# A nanobody against a BLUF domain protein from Sphingomonas parva

The target was a BLUF domain-containing protein from Sphingomonas parva, possibly a single domain of it. The binding site ran along a helix, through the following loop and onto a strand, offering small side chains and exposed backbone flanked by charged residues.

Target sequence: MLSETLLRKRHEGKTRTASGWRRPEEGTTLKTLLFVSASRIERTEEAEQLRAIVAAGRRRNASLGVYSALVAARGHFGEVVDGPEDHVDAVMATIAGDPRHERVKVVLEQTVAGAPPRPGMDLVYSGGSLYVARYITPLIELDRGARDQAELASQLLYMIRELARACPS

Starting nanobody (VHH, 118 residues): QVQLVESGGGLVQPGGSLRLSCVASGFTSSFYTDNWFRQAPGKEREFVAGVFNTGGSTYYADSVKGRFTVSRDDAKNTVYLQMNSLKPEDTGVYYCKRSLLNTGRDLWGQGTQVTVSS

Modelled complex:
């Protein structure tokens, strides 16, 4: 995964292009962040706690222009968070402090182009599927950010986004 | 080795103020967030406030918004929790936690007691 391209060159050194320097902050910088974590939710409380997480997340995300999509599978979480860079960072402070999970690991972080997301939060999968869990468990078990992390994170991101597209809006 | 040590707890009357400190010894330059939690006897540990290591983004539990302020001094590798307008329900052991986001490692302090006596 590459977080920058040649088109994002900082060729705005001090050479004035034509009519001089146009705004360096054109619009809001957008970020996509993907994390995995280990759930601390007891099995008997899981459905209720996941509903509470989503309800609180919808309110928080609406106020910050952030969208997130959550997967809960076999005692683990995977979540993508999209939005304005500073707002994604603020949301991550809350997420990292949530006592309902631990060992939070950011496995992908990238600047993105395009329009801001429609704010909200979806629980796009909750269950025991080994197929879903296999995208999450290896990322949690990797200790050093091995090369396989980037490929696995991209696969998890793709799966979460496909699941989110399948959710009715 | 990296350790987190909280200090600044004590006994205070309702309406009073305290400032907690969490000093991280053993340098780290990794991607992380710092959080304050508290735990009253017989209750679950609950989130209080957090700060992201870059950009300084902060977030607060609803029960402390407007009364508590979290901040960092990067030169001292210290995170602070300024607690104003304290109430008896703020009583508990306050812990700092550093979450190393590049590895998924969590570091906890041993806690500092805050008692707000009515």

Numbering is sequential along each chain and follows no antibody scheme. All structures and outcomes here were computed, and no affinity was measured.

In the starting model, the nanobody's CDR2 lay along the target helix, with F52 against target D89 and S57 against target D89 and A90, while Y59 reached target T94. Binder T33, N35, K97 and framework F37 and F47 gathered around target A96 and G97, where the helix ends. Binder F31 and L101 met the strand at target V106. Each step mutated the parent sequence, meaning the best design up to that point, and was compared with it.

## 1. S99V

S99V, in CDR3, came out far ahead in the prediction. The serine had only grazed target A96, whereas the valine lightly touched target A96, G97 and V104. A small hydrophobic side chain plausibly suits this nonpolar patch better than a hydroxyl does.

Much of the change lay elsewhere. Binder N35 and K97 gained hydrogen bonds to the backbone of target A93 and G97, respectively, and binder F52 settled against target M92. Binder L101 lost its packing with target V104, and binder D106 its bond to the backbone of target R103. The valine may have helped the nanobody seat itself on the end of the helix. S99V entered the parent sequence.

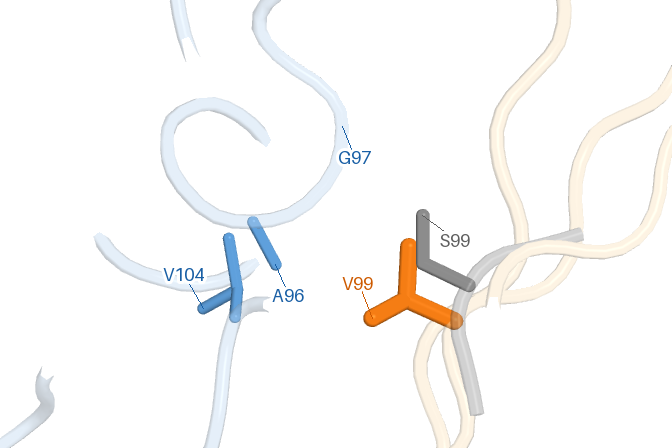
S99V beside target A96, G97 and V104, with the old side chain in gray, the new one in orange and target residues in blue. These views use one predicted model apiece and draw its polar contacts as dashes; only those that persist from model to model count as bonds in the text.

## 2. F52S

With F52S, in CDR2, predicted affinity was much lower. The phenylalanine had covered target D89, M92 and A93, but the serine reached only D89. The pose shifted, and although binder D106 regained its bond to target R103, binder N35 lost its bond to target A93, and binder F37 and S57 lost packing. The ring probably supplied a broad nonpolar surface against the helix that serine could not replace. F52 stayed.

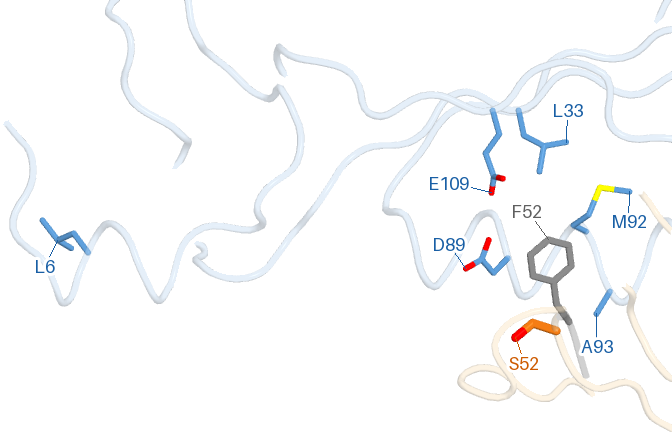
F52S with target L6, L33, D89, M92, A93 and E109.

## 3. N35Q + S57Y

The pair N35Q + S57Y, in CDR1 and CDR2, underperformed badly in silico. In the parent sequence, N35 had hydrogen-bonded to the backbone of target A93 and G97, and S57 had rested on target D89. The variant could not be placed reliably on the target. Glutamine may have overshot the backbone groups, or tyrosine may have crowded the helix, but neither was tested alone. Both were dropped.

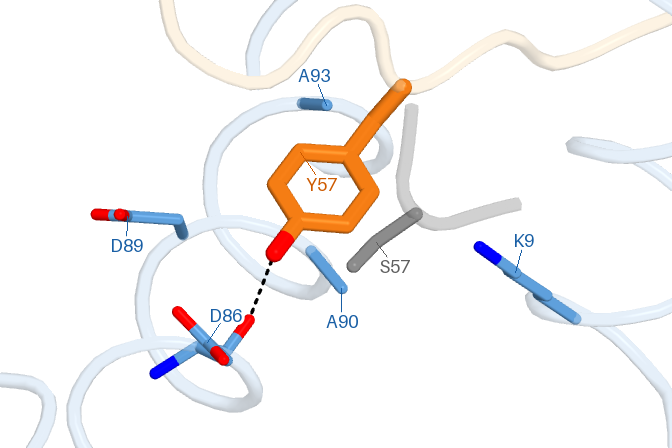
S57Y with target K9, D86, D89, A90 and A93 nearby.

## 4. T54N

T54N, in CDR2, ranked about level with the parent sequence. The threonine had brushed target S3, and the asparagine instead brushed target D89 and E109. Neither neutral polar side chain made a firm contact, which may be why the exchange mattered so little. The threonine was retained.

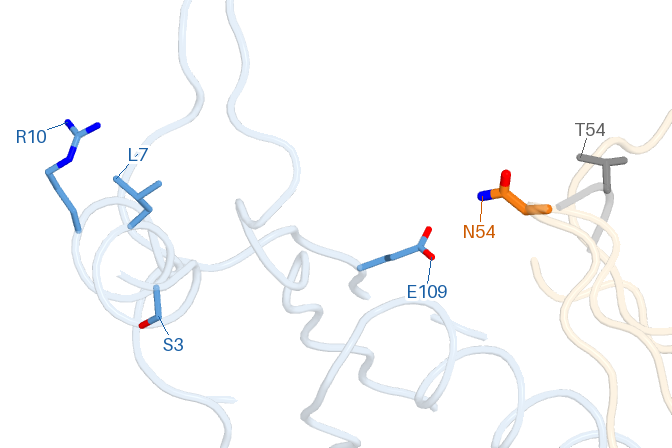
T54N with target S3, L7, R10 and E109.

## 5. T58Y

The CDR2 mutation T58Y fell far behind in the prediction. The threonine had lain at the margin of target A90 and A93, and the tyrosine, despite its size, merely skimmed A90. Binder N35 and K97 lost their bonds to target A93 and G97, and binder F37 left target P99, while the bond from binder D106 to target R103 returned. The ring seems to have disturbed the fit at the helix end without adding useful packing, and it was not kept.

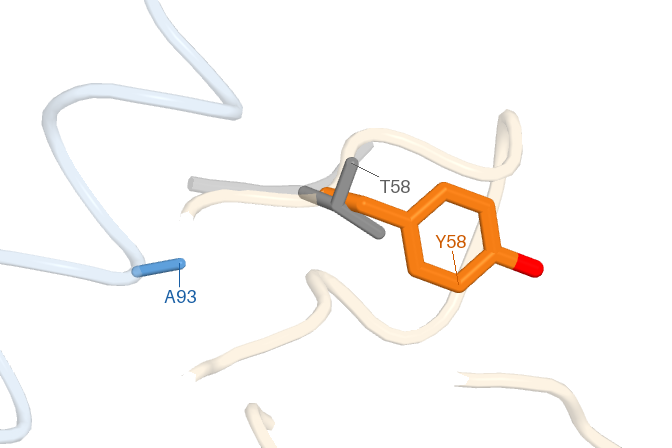
T58Y next to target A93.

## 6. S30P

S30P, in CDR1, ranked much lower. Neither serine nor proline held a steady contact with the target. Even so, the bonds from binder N35 to target A93 and from binder K97 to target G97 disappeared, along with the packing of binder F37 on target P99. Any effect was presumably indirect, perhaps through the shape of CDR1, since proline restricts the backbone. The parent sequence was unchanged.

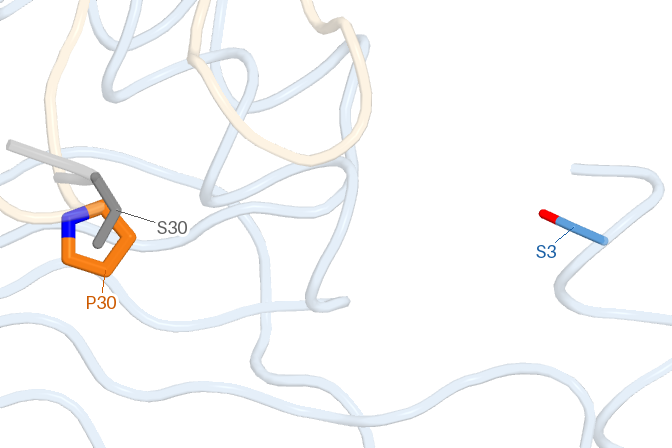
S30P with target S3.

## 7. T33Y

Predicted affinity was far lower for T33Y, also in CDR1. The threonine had packed against target A96, and with tyrosine no dependable pose emerged. Because alanine is so short, its partner sits close to the target backbone, and there was probably too little room for an aromatic ring. T33 remained.

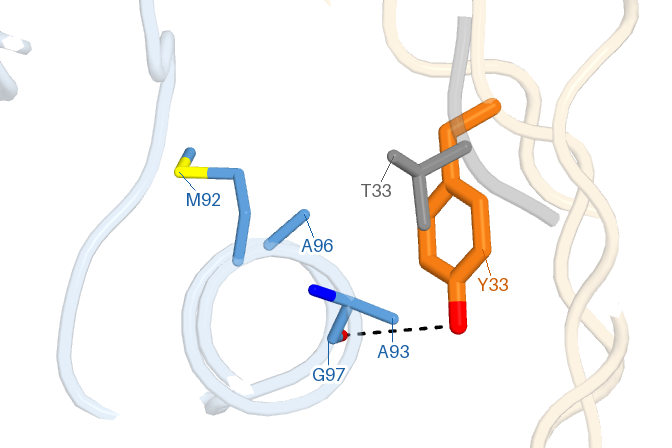
T33Y with target M92, A93, A96 and G97.

## 8. T54S + L101T

T54S + L101T, in CDR2 and CDR3, underperformed by a wide margin in silico. T54 had made only glancing contact with target S3, but L101 had both packed against target V106 and shared a backbone-to-backbone hydrogen bond with it. The variant's binding mode was too uncertain to read. Shortening the leucine and making it polar is the likelier cause, since it would uncover a hydrophobic contact, though the pair was never separated. Neither was carried forward.

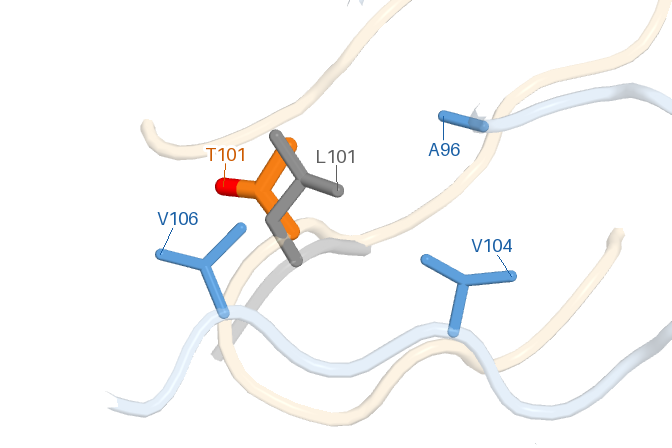
L101T with target A96, V104 and V106, the variant laid onto the earlier design's pose.

## 9. F52L

F52L came out far behind the parent sequence in the prediction. Like serine, leucine kept target D89 but gave up M92 and A93, and the pose moved. Binder L101 and D106 recovered contacts with target V104 and R103, but binder N35 lost its bond to target A93, and binder F47 and Y59 came off target T94 and R60. Hydrophobicity alone was evidently insufficient, suggesting that the ring's reach and flat shape mattered. The phenylalanine was kept.

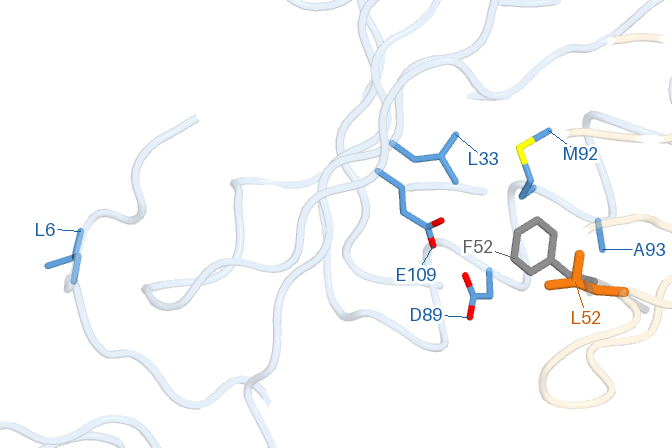
F52L with target L6, L33, D89, M92, A93 and E109.

## 10. G55L + G56Y

Together, G55L + G56Y in CDR2 ranked far lower. The glycines had made no lasting target contact. In a shifted pose, the leucine just reached target R16 and the tyrosine target D86. Glycine allows turn geometries that other residues resist, so the loop may have been distorted for very little new contact. The effect could not be assigned to either mutation, and both were discarded.

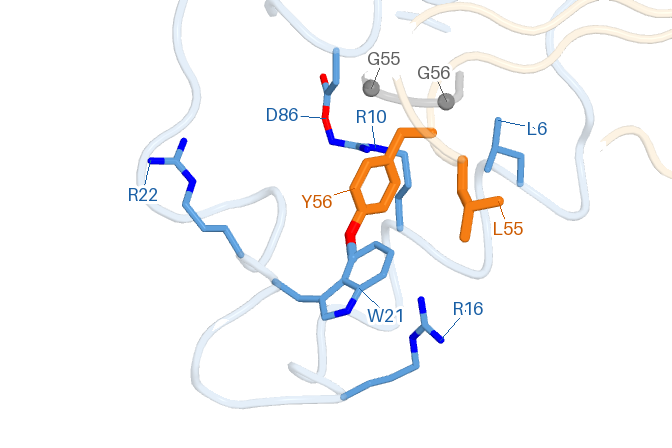
G55L + G56Y with target L6, R10, R16, W21, R22 and D86, the old binder laid onto the new pose.

## 11. S30E

For S30E, predicted affinity was much lower. The glutamate, like the serine, found no steady partner on the target, and the only contact lost was between binder F37 and target P99. That does not explain so large a drop. Since proline and glutamate both fared poorly, CDR1 may depend on serine here for its conformation. S30 was retained.

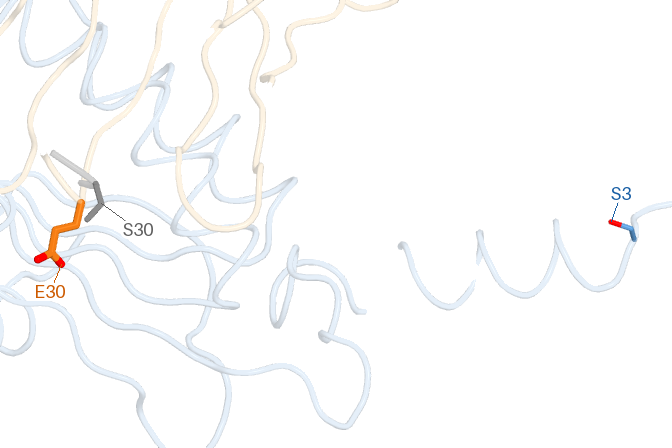
S30E with target S3.

## 12. D34T

D34T, in CDR1, outperformed the parent sequence in silico. Neither residue touched the target steadily, and binder F37 again lost target P99, so the contacts do not account for the gain. Threonine favors strand conformations and carries no charge, so it might better support the neighboring binder residues T33 and N35. D34T joined S99V in the parent sequence.

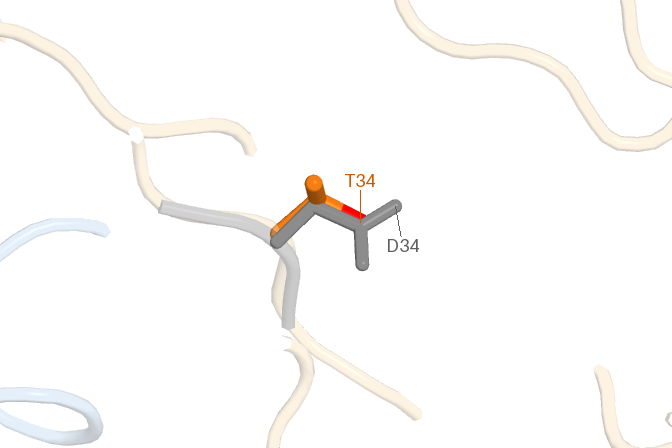
D34T, with no target residue close enough to be drawn.

## 13. N102S

N102S, in CDR3, left predicted affinity essentially unchanged. Asparagine and serine both lay against target R144, so either small polar residue appeared adequate for this contact. The asparagine stayed.

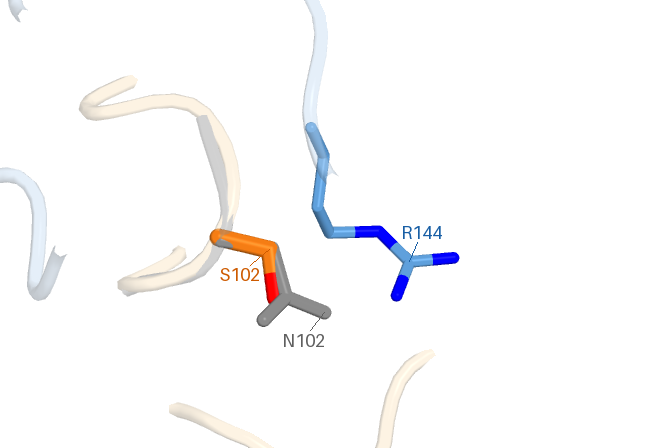
N102S beside target R144.

## 14. T54R + D106E

T54R + D106E, in CDR2 and CDR3, came out ahead in the prediction. In this parent sequence, T54 had only grazed target D89. The arginine formed a salt bridge with target E109, although it also approached the like charge of target K31. Binder D106 had been in loose contact with target E102 and R103, whereas the longer glutamate packed against E102 and hydrogen-bonded to the R103 backbone.

Extra reach plausibly helped at both positions, and arginine offered a charge that the asparagine of step 4 lacked. Neither mutation was tried alone, however, so the gain belongs to the pair. Both entered the parent sequence.

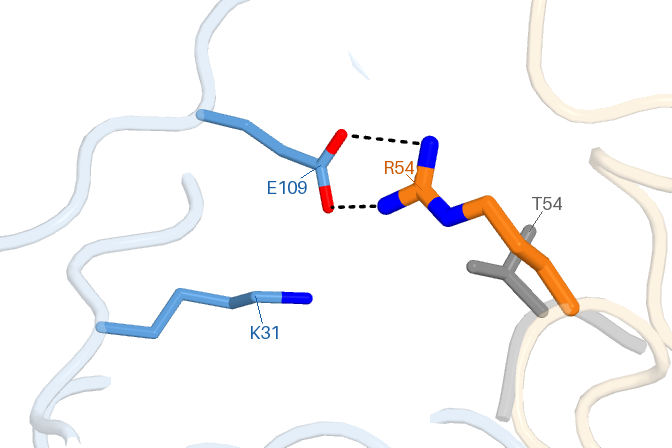
T54R with target K31 and E109.

## 15. F52V

F52V ranked lower than the updated parent sequence. The phenylalanine had packed against target D89 and M92, and valine kept only D89. Binder R54 gained packing and a salt bridge with target D89, and binder F31 reached target L33. Against that, binder F47 left target T94, and binder S57 lost both its bond to the D86 backbone and its packing on D89 of the target. Every replacement at position 52 lost target M92, which suggests that covering it mattered. F52 remained.

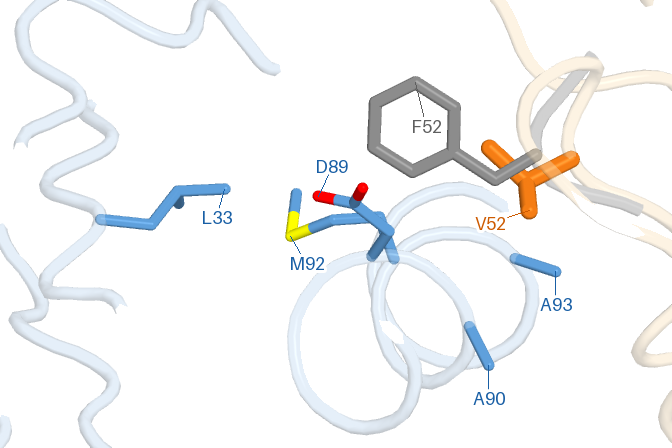
F52V with target L33, D89, A90, M92 and A93.

## 16. R105E

R105E, in CDR3, ranked about the same as the parent sequence. Neither side chain engaged the target steadily, which fits the indifference to a full charge reversal. The arginine was left in place.

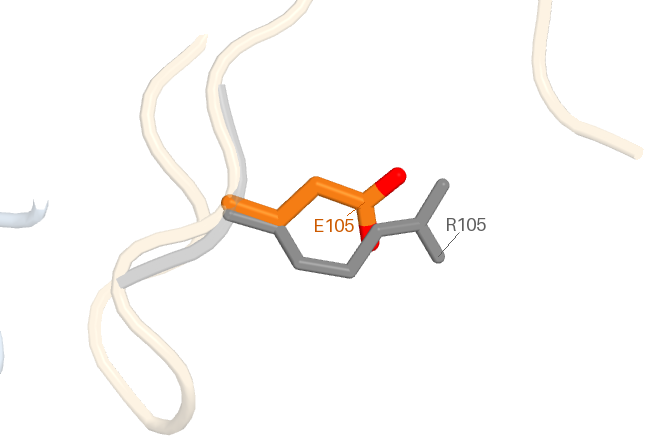
R105E, with no target residue near enough to be drawn.

## The resulting design

The best design was that of step 14, carrying D34T + T54R + S99V + D106E. It ranked far higher than the starting nanobody, and its interface was predicted with confidence.

Final sequence: QVQLVESGGGLVQPGGSLRLSCVASGFTSSFYTTNWFRQAPGKEREFVAGVFNRGGSTYYADSVKGRFTVSRDDAKNTVYLQMNSLKPEDTGVYYCKRVLLNTGRELWGQGTQVTVSS

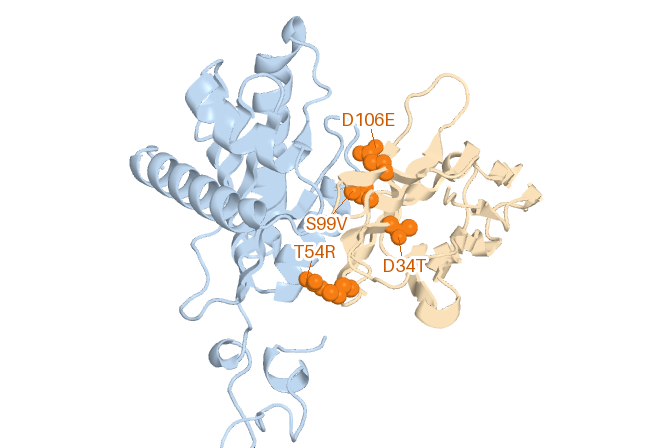
The whole final complex, with the target in pale blue, the binder in pale orange and the side chains that differ from the start as orange spheres.

## What this target wants from a binder

The predictions favored a close fit around the end of the target helix. Compact binder residues, T33 and V99, packed against target A96, while binder N35 and K97 offered hydrogen bonds to the exposed backbone at target A93 and G97. Along the helix, the predictions preferred phenylalanine at binder position 52, covering target D89 and M92, over serine, leucine or valine. Binder S57 fitted against target D86, D89 and A90. Binder F47 and Y59, never varied, covered target T94, with Y59 extending to R60 and L64.

On the strand, the model placed hydrophobic binder residues F31 and L101 against target V106. At the edges, long charged side chains were favored as a pair: binder R54 toward target E109, and binder E106 toward the backbone of target R103. Binder positions 102 and 105 tolerated the substitutions tried.

The predictions argued against tyrosine at binder positions 33 and 58, and against the paired changes N35Q + S57Y, T54S + L101T and G55L + G56Y. Residues without steady contacts also deserved care, since the predictions favored keeping binder S30 and preferred threonine to aspartate at binder position 34.